The target is a toxin from Gammaproteobacteria.

Target sequence: MKYQLTEDADRDVKEILAYSVKSFGVAQTENYFEALKKCIELLADNPNMGNSAEDILPEYLRFPHESHIIFYKNLSSSILVVRILHERMDPKLHLKK

Starting binder sequence: NKKKLKKYKKKVGKLLRKLFKKYFKKPTPKPTEDFSYILNAVYGILEQISKDNEITKEKAKKAGKDARKLFKLFLGIELDESVDEEFAELLD

The predicted pose of the binder on its target:
Amino acid sequence: MKYQLTEDADRDVKEILAYSVKSFGVAQTENYFEALKKCIELLADNPNMGNSAEDILPEYLRFPHESHIIFYKNLSSSILVVRILHERMDPKLHLKK
Amino acid sequence: NKKKLKKYKKKVGKLLRKLFKKYFKKPTPKPTEDFSYILNAVYGILEQISKDNEITKEKAKKAGKDARKLFKLFLGIELDESVDEEFAELLD
Repeated sequence: MKYQLTEDADRDVKEILAYSVKSFGVAQTENYFEALKKCIELLADNPNMGNSAEDILPEYLRFPHESHIIFYKNLSSSILVVRILHERMDPKLHLKK
Repeated sequence: NKKKLKKYKKKVGKLLRKLFKKYFKKPTPKPTEDFSYILNAVYGILEQISKDNEITKEKAKKAGKDARKLFKLFLGIELDESVDEEFAELLD
């Protein structure tokens, strides 16, 4: 199924990749990125896999992946990935951006 | 040794900027930001492989391969394999 990333979510991905390249090298970062892409594709095919994040913002869903949480909205024929935040971050501080 | 690394990094940076401009003739801020991640990562790779010894042509070709992977990761662009040899040719 199809997915879209907001500009903020795309930036989140790029920052994760840059940290990963510096910390673990290019080859491991390639593996991580492929796994992340597959996870997002699975969410697009099965949007209800995520748990409700309505306690933070209306209509939001969240799904954990590795040390991060994918925040997204279901758009009927696709999903919109809004943010990908580290599990230790407070989502209320970051989801309005 | 450090002078040789700085000169090589400048040559590699010039090559990478040329490759970036080939695909983004009117760069907006987002692709330019993504390219900066690539450039910084490549410089880090070059610094790492130069720590104990001069960079060999084989190591330069491998750095070129890594640069191609970084373009794919950050920009979604698959560069031609000739980039690997270009990295080696820049060693002098």

All structures and binding outcomes here are computed predictions, with no measured affinities behind them.

## Mutant 1: E33R

The binder's Glu33 forms a salt bridge with the target's Arg11. Suppose E33R were present. Would predicted binding become poorer?

Result: No, it is about as good as before, and the starting design remains the running best. Arg33 bridges to the target's Asp10 and lies against Arg11, close to the like charges of Arg11 and Lys14. One salt bridge apparently substitutes for the other.

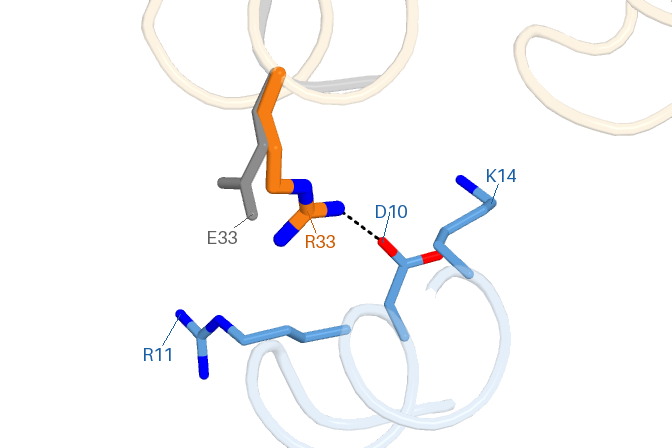
E33R beside the target's Asp10, Arg11 and Lys14, with the old side chain gray, the new one orange and target residues blue. Throughout, dashed lines are the polar contacts of just the one model drawn; only those that persist from model to model count as bonds in the text.

## Mutant 2: F74M

The binder's Phe74 rests against the target's Lys14, Leu17 and Ala18, and has a backbone hydrogen bond with Lys14. In which direction does F74M push predicted binding?

Result: Sharply downward, with no reliable binding arrangement. Methionine is also hydrophobic, but its flexible chain probably cannot replace the broad, rigid ring.

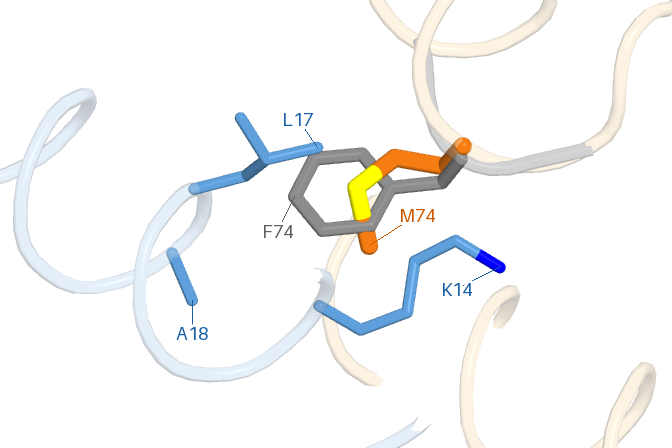
F74M overlaid on the earlier design's pose, with the target's Lys14, Leu17 and Ala18.

## Mutant 3: D66P and K69N

The binder's Asp66 and Lys69 both touch the target's Val26, and Lys69 also lies against Glu30 in a salt bridge. Should I expect D66P with K69N to boost binding?

Result: No, expect a steep decline. The binder cannot be placed with confidence. Proline may distort its third helix, and asparagine is short and uncharged, so either change could be responsible.

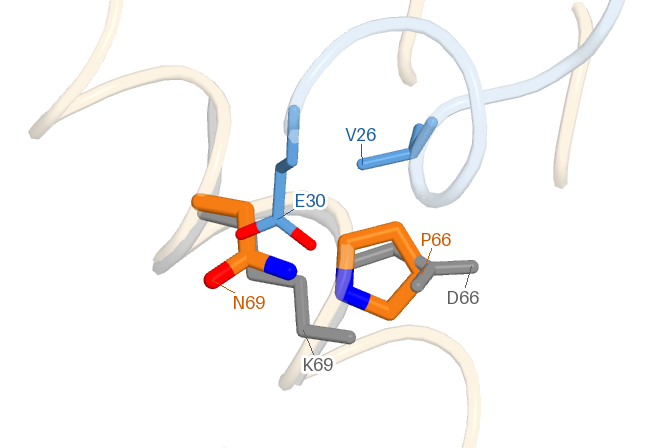
D66P and K69N overlaid on the earlier pose, with the target's Val26 and Glu30.

## Mutant 4: F74Y

The ring of the binder's Phe74 meets the target's Lys14, Leu17 and Ala18. Suppose F74Y added a hydroxyl to it. Would the modelled binder become poorer?

Result: Yes, much poorer, and no dependable complex emerges. The hydroxyl may lack room or a hydrogen-bonding partner on this largely nonpolar patch.

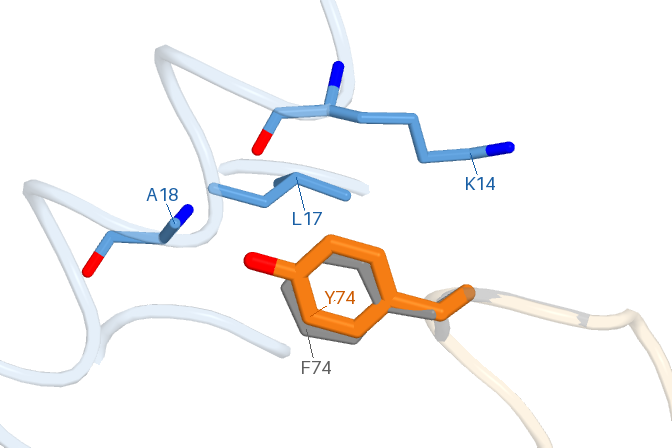
F74Y overlaid on the earlier pose, with the target's Lys14, Leu17 and Ala18.

## Mutant 5: D34E and F74L

The binder's Asp34 touches and forms a salt bridge with the target's Lys14, close to the like charge of Asp10. Phe74 contacts the same lysine, plus Leu17 and Ala18. Which way do D34E and F74L push computed binding?

Result: Far downward, leaving the binding position uncertain. A longer acid could misplace the charge and leucine could underfill the ring's space, but their effects cannot be separated.

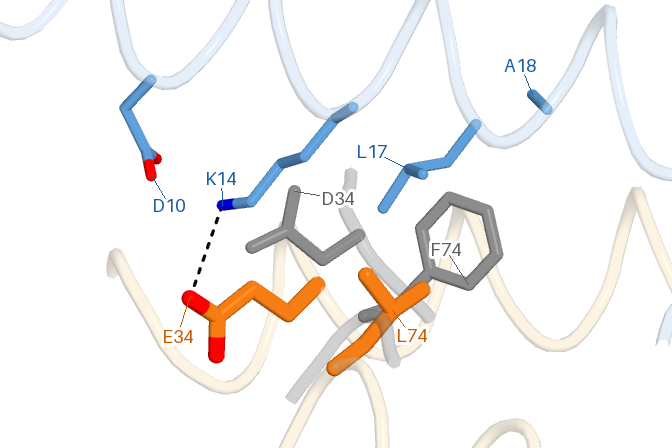
D34E and F74L with the target's Asp10, Lys14, Leu17 and Ala18.

## Mutant 6: E33K and Y37Q

The binder's Glu33 pairs with the target's Arg11, while Tyr37 lies over Lys14 and Ala18. Should I expect a boost from E33K with Y37Q?

Result: No, a large decline is predicted, with no trustworthy pose. Since position 33 tolerates a positive arginine, loss of the tyrosine ring is the likelier cause, though this pair does not prove it.

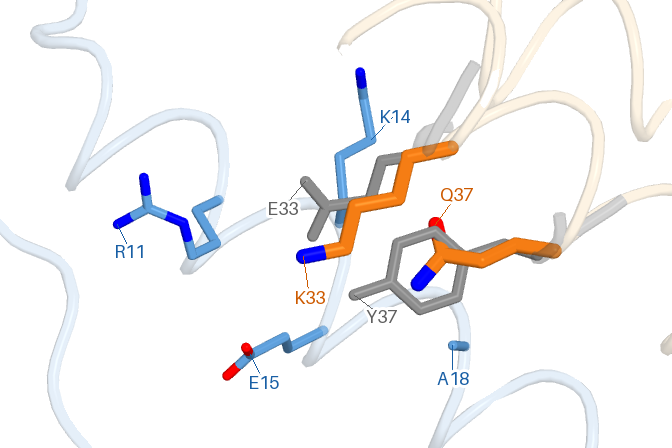
E33K and Y37Q with the target's Arg11, Lys14, Glu15 and Ala18.

## Mutant 7: K69R

The binder's Lys69 lies along the target's Val26 and Glu30, making a salt bridge with the latter. Suppose K69R were present. Would predicted binding suffer?

Result: No, it becomes far better, and this mutant is the new running best. Arg69 keeps those contacts and also reaches the target's Ala27. Its broad, flat guanidinium group probably covers more surface and pairs better with the carboxylate.

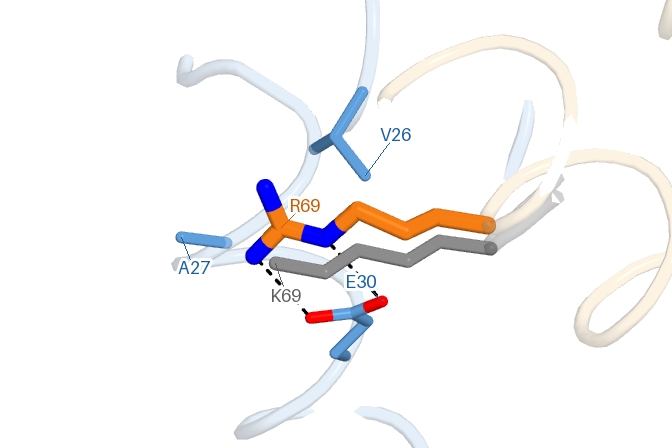
K69R with the target's Val26, Ala27 and Glu30.

## Mutant 8: D34E and R69E

The binder's Asp34 bridges to the target's Lys14. Arg69 bridges to Glu30 and touches Val26 and Ala27. In which direction do D34E and R69E move predicted binding?

Result: Steeply downward, and no convincing complex forms. Glu69 would face the target's Glu30 with the same charge, a plausible cause, although D34E may contribute.

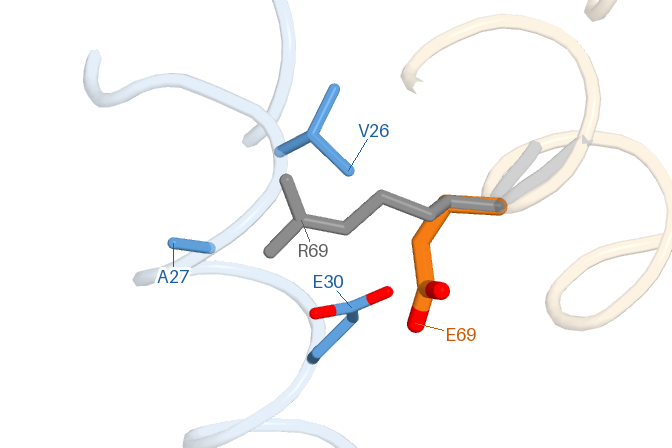
R69E overlaid on the earlier pose, with the target's Val26, Ala27 and Glu30.

## Mutant 9: I45T and F74L

The binder's Ile45 only grazes the target's Val26, while Phe74 spans Lys14, Leu17 and Ala18. Should I expect I45T with F74L to boost binding?

Result: No, expect a major decline. Thr45 brushes the target's Val21 and Val26, and Leu74 retains only Leu17, which the binder's Leu73 now touches too. The binder's Lys30 loses its salt bridge to Asp10 and sits near the target's Arg11. Reduced coverage at position 74 probably matters, though Thr45 could also unsettle the binder.

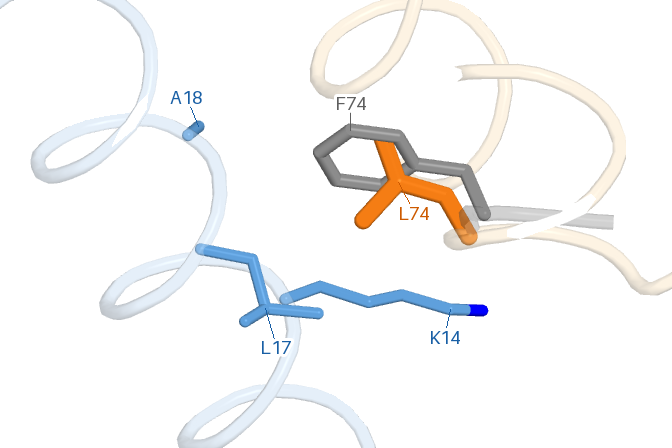
F74L with the target's Lys14, Leu17 and Ala18.

## Mutant 10: I49M and K51A

Neither Ile49 nor Lys51, both in the binder's second helix, is in lasting contact with the target. Suppose I49M and K51A were present. Would the modelled binder be poorer?

Result: No, it is better, and both changes join K69R in the running best. Met49 and Ala51 make no consistent target contact either, so their contacts do not explain the gain. An effect on the binder's own fold is possible, and neither change can be credited alone.

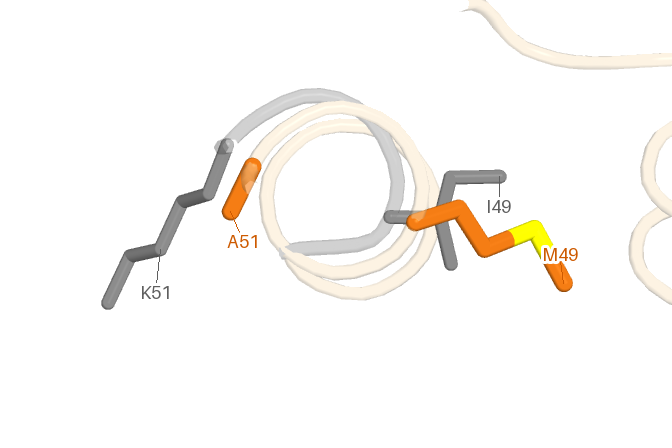
I49M and K51A, with no target residue near enough to be drawn.

## Mutant 11: A41F and R69H

The binder's Ala41 skims the target's Val21. In the running best, Arg69 touches Val26 and Glu30 and keeps its salt bridge. Which way do A41F and R69H push predicted binding?

Result: Downward. Phe41 contacts the target's Ala18, Val21 and Lys22, while His69 still touches Val26 and Glu30 but trades the salt bridge for a hydrogen bond. The binder's Leu73 gains Thr29, Tyr37 loses Lys14, and Asp66 loses Val26. The weaker charge pairing or a shift caused by the bulky ring may outweigh the added packing.

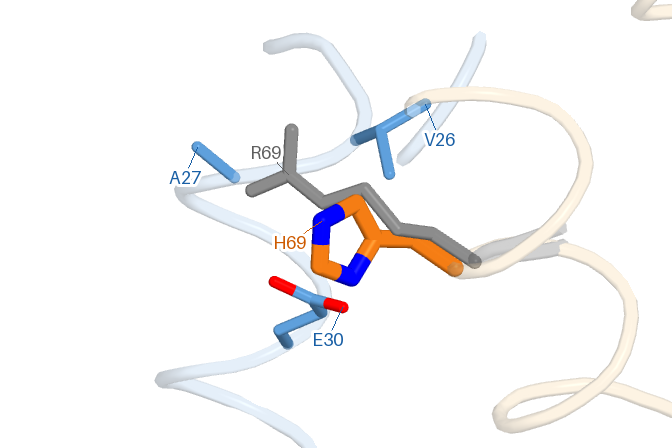
R69H with the target's Val26, Ala27 and Glu30.

## Mutant 12: E33L and L70I

The binder's Glu33 bridges to the target's Arg11, and Leu70 sits against Val21 and Val26. Is E33L with L70I expected to boost binding?

Result: No, expect a severe decline, with the pose unresolved. Leu33 cannot form a salt bridge, and isoleucine branches nearer the backbone, which may spoil the fit against the valines. Either could account for the loss.

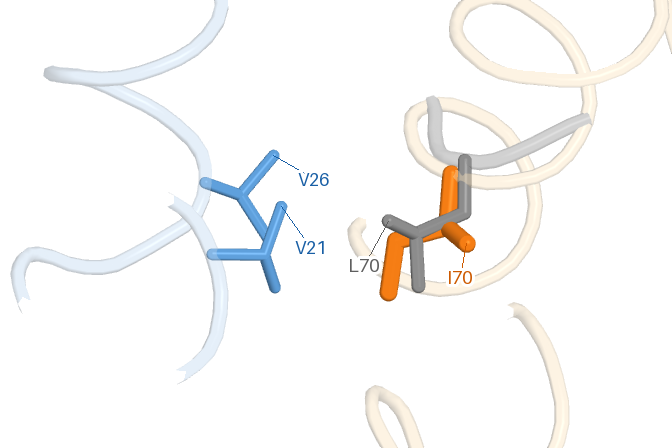
L70I with the target's Val21 and Val26.

## Mutant 13: K30V and F74D

The binder's Lys30 touches the target's Asp10 in a salt bridge, near the like charge of Lys14. Phe74 covers Lys14, Leu17 and Ala18. Suppose K30V and F74D were present. Would predicted binding be poorer?

Result: Yes, far poorer, and the binder adopts a different pose. Val30 has no stable target contact, and Asp74 only brushes the target's Phe63 and His65. Removing a salt bridge while putting charge on a nonpolar patch probably makes the original site unfavorable.

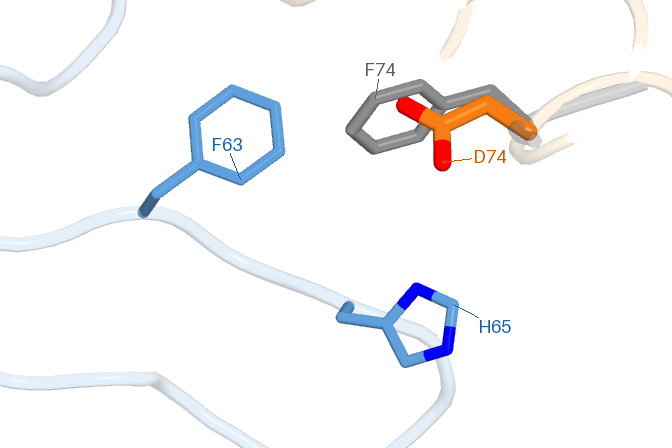
F74D with the target's Phe63 and His65, the old binder overlaid on the new pose.

## Mutant 14: Y37W

In the running best, the binder's Tyr37 lies across the target's Lys14, Glu15 and Ala18. In which direction does Y37W push computed binding?

Result: Strongly downward, with no reliable placement. Tryptophan is still aromatic, but its larger ring system may not fit against this stretch of helix.

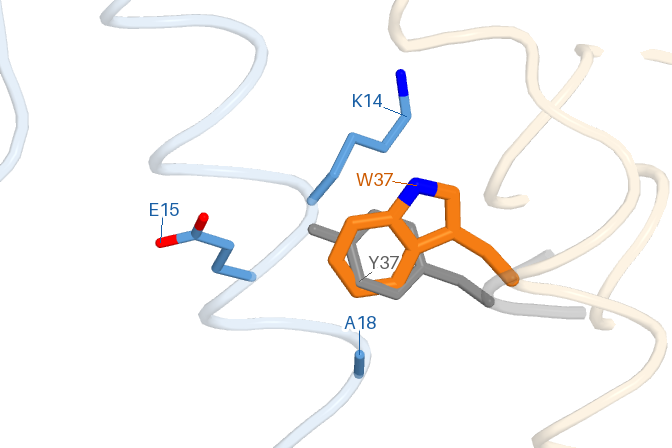
Y37W with the target's Lys14, Glu15 and Ala18.

## Mutant 15: F74Y

The binder's Phe74 still contacts the target's Lys14, Leu17 and Ala18. Should I expect F74Y to boost binding now that K69R, I49M and K51A are present?

Result: No, a large decline is again predicted, and the complex is uncertain. Gains elsewhere apparently cannot offset a hydroxyl at this spot.

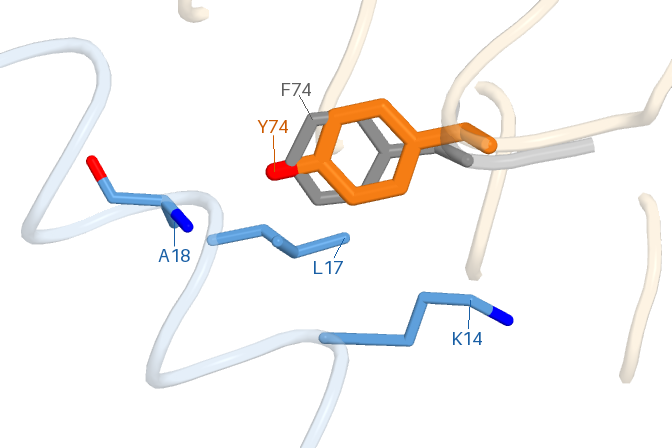
F74Y with the target's Lys14, Leu17 and Ala18.

## Mutant 16: L73N

The binder's Leu73 leans on the target's Glu30 and Phe33. Suppose L73N were present. Would the modelled binder become poorer?

Result: Yes, much poorer, without a credible pose. Asparagine is similar in size, but its polar amide is probably a poor partner for the target's phenylalanine ring.

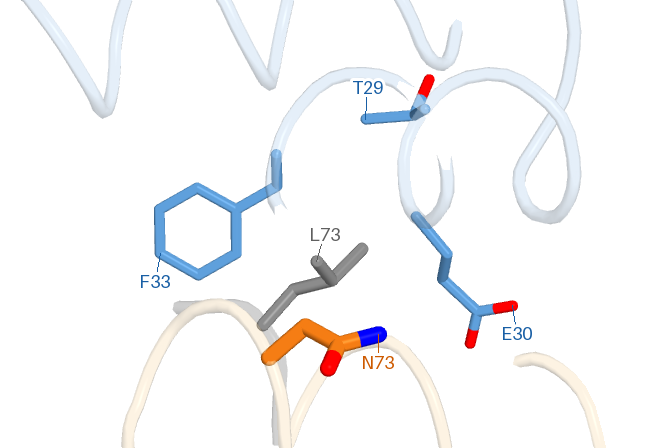
L73N overlaid on the earlier pose, with the target's Thr29, Glu30 and Phe33.

## Mutant 17: L70E

The binder's Leu70 nestles against the target's Val21 and Val26. Which way does L70E push predicted binding?

Result: Far downward, and no clear binding arrangement remains. Burying a carboxylate against valines would strip it of water without supplying a partner charge, which likely explains the loss.

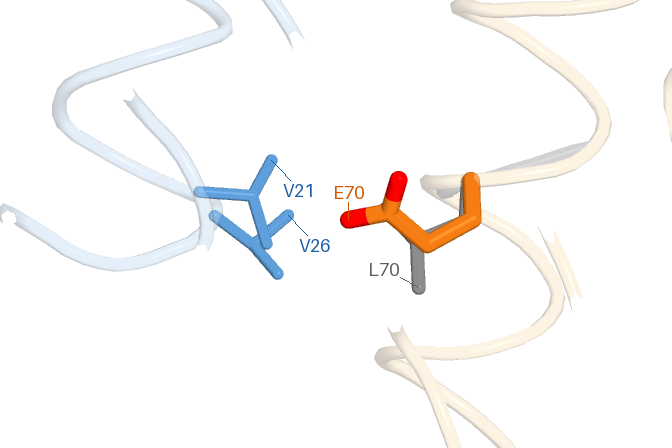
L70E overlaid on the earlier pose, with the target's Val21 and Val26.

## Mutant 18: F74G

The side chain of the binder's Phe74 covers the target's Lys14, Leu17 and Ala18. Should I expect F74G to boost binding?

Result: No, expect a sharp decline, with no dependable pose. Glycine presumably leaves a gap where the ring sat and may loosen the binder's helix.

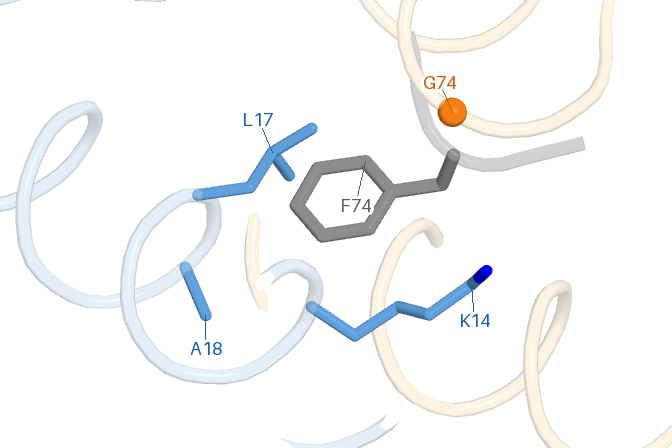
F74G with the target's Lys14, Leu17 and Ala18.

## Mutant 19: D34T

The binder's Asp34 forms a salt bridge with the target's Lys14 but also lies near the negative Asp10. Suppose D34T were present. Would predicted binding be poorer?

Result: Yes, far poorer. Thr34 still touches Lys14 but cannot pair with its charge. The binder's Phe74 loses the backbone hydrogen bond with Lys14, Lys30 stops packing against Asp10, and Leu73 picks up Leu17. The salt bridge seems to be worth more than relief from the nearby repulsion.

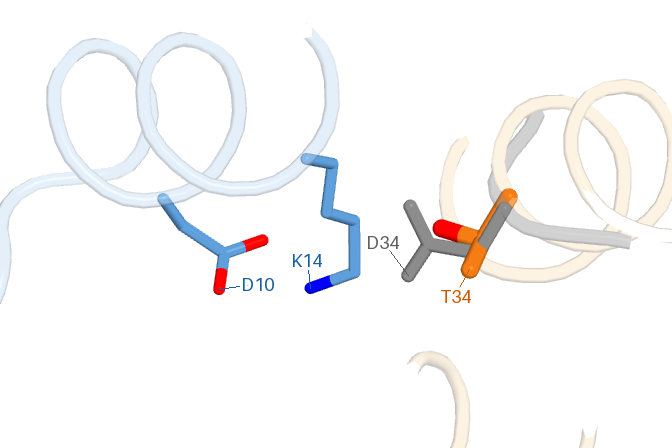
D34T with the target's Asp10 and Lys14.

## The overall best

Mutant 10, carrying I49M, K51A and K69R, is the best design. It is predicted to bind far better than the start, with a confidently modelled interface.

Final binder sequence: NKKKLKKYKKKVGKLLRKLFKKYFKKPTPKPTEDFSYILNAVYGILEQMSADNEITKEKAKKAGKDARRLFKLFLGIELDESVDEEFAELLD

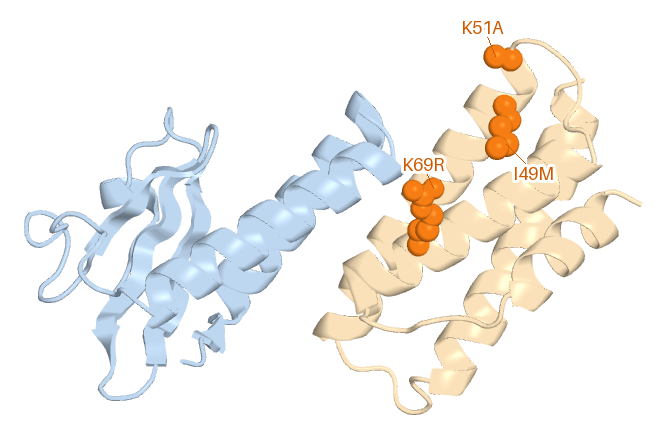
The whole final complex, with the target pale blue, the binder pale orange and side chains that differ from the start as orange spheres.

## What this target wants

The predictions favor a binder whose second and third helices present a closely fitted nonpolar center with matched charges on either side. At the center they favor phenylalanine at binder position 74, against the target's Lys14, Leu17 and Ala18, since every mutant replacing it fares far worse. They also favor Leu70 against the target's Val21 and Val26, Leu73 against Glu30 and Phe33, and Tyr37 across Lys14, Glu15 and Ala18.

On one side, arginine suits binder position 69, pairing with the target's Glu30 better than lysine is predicted to. On the other, Asp34 is favored opposite the target's Lys14, while binder position 33 accepts glutamate or arginine. The binder's Lys30 and Asp66 contact Asp10 and Val26, respectively, but neither is tested alone. Met49 and Ala51 help as a pair from outside the interface.

The predictions argue against polar or charged side chains at binder positions 70, 73 and 74, and against losing the charge at 34. Even modest-looking swaps, such as methionine or tyrosine at 74 and tryptophan at 37, are best avoided.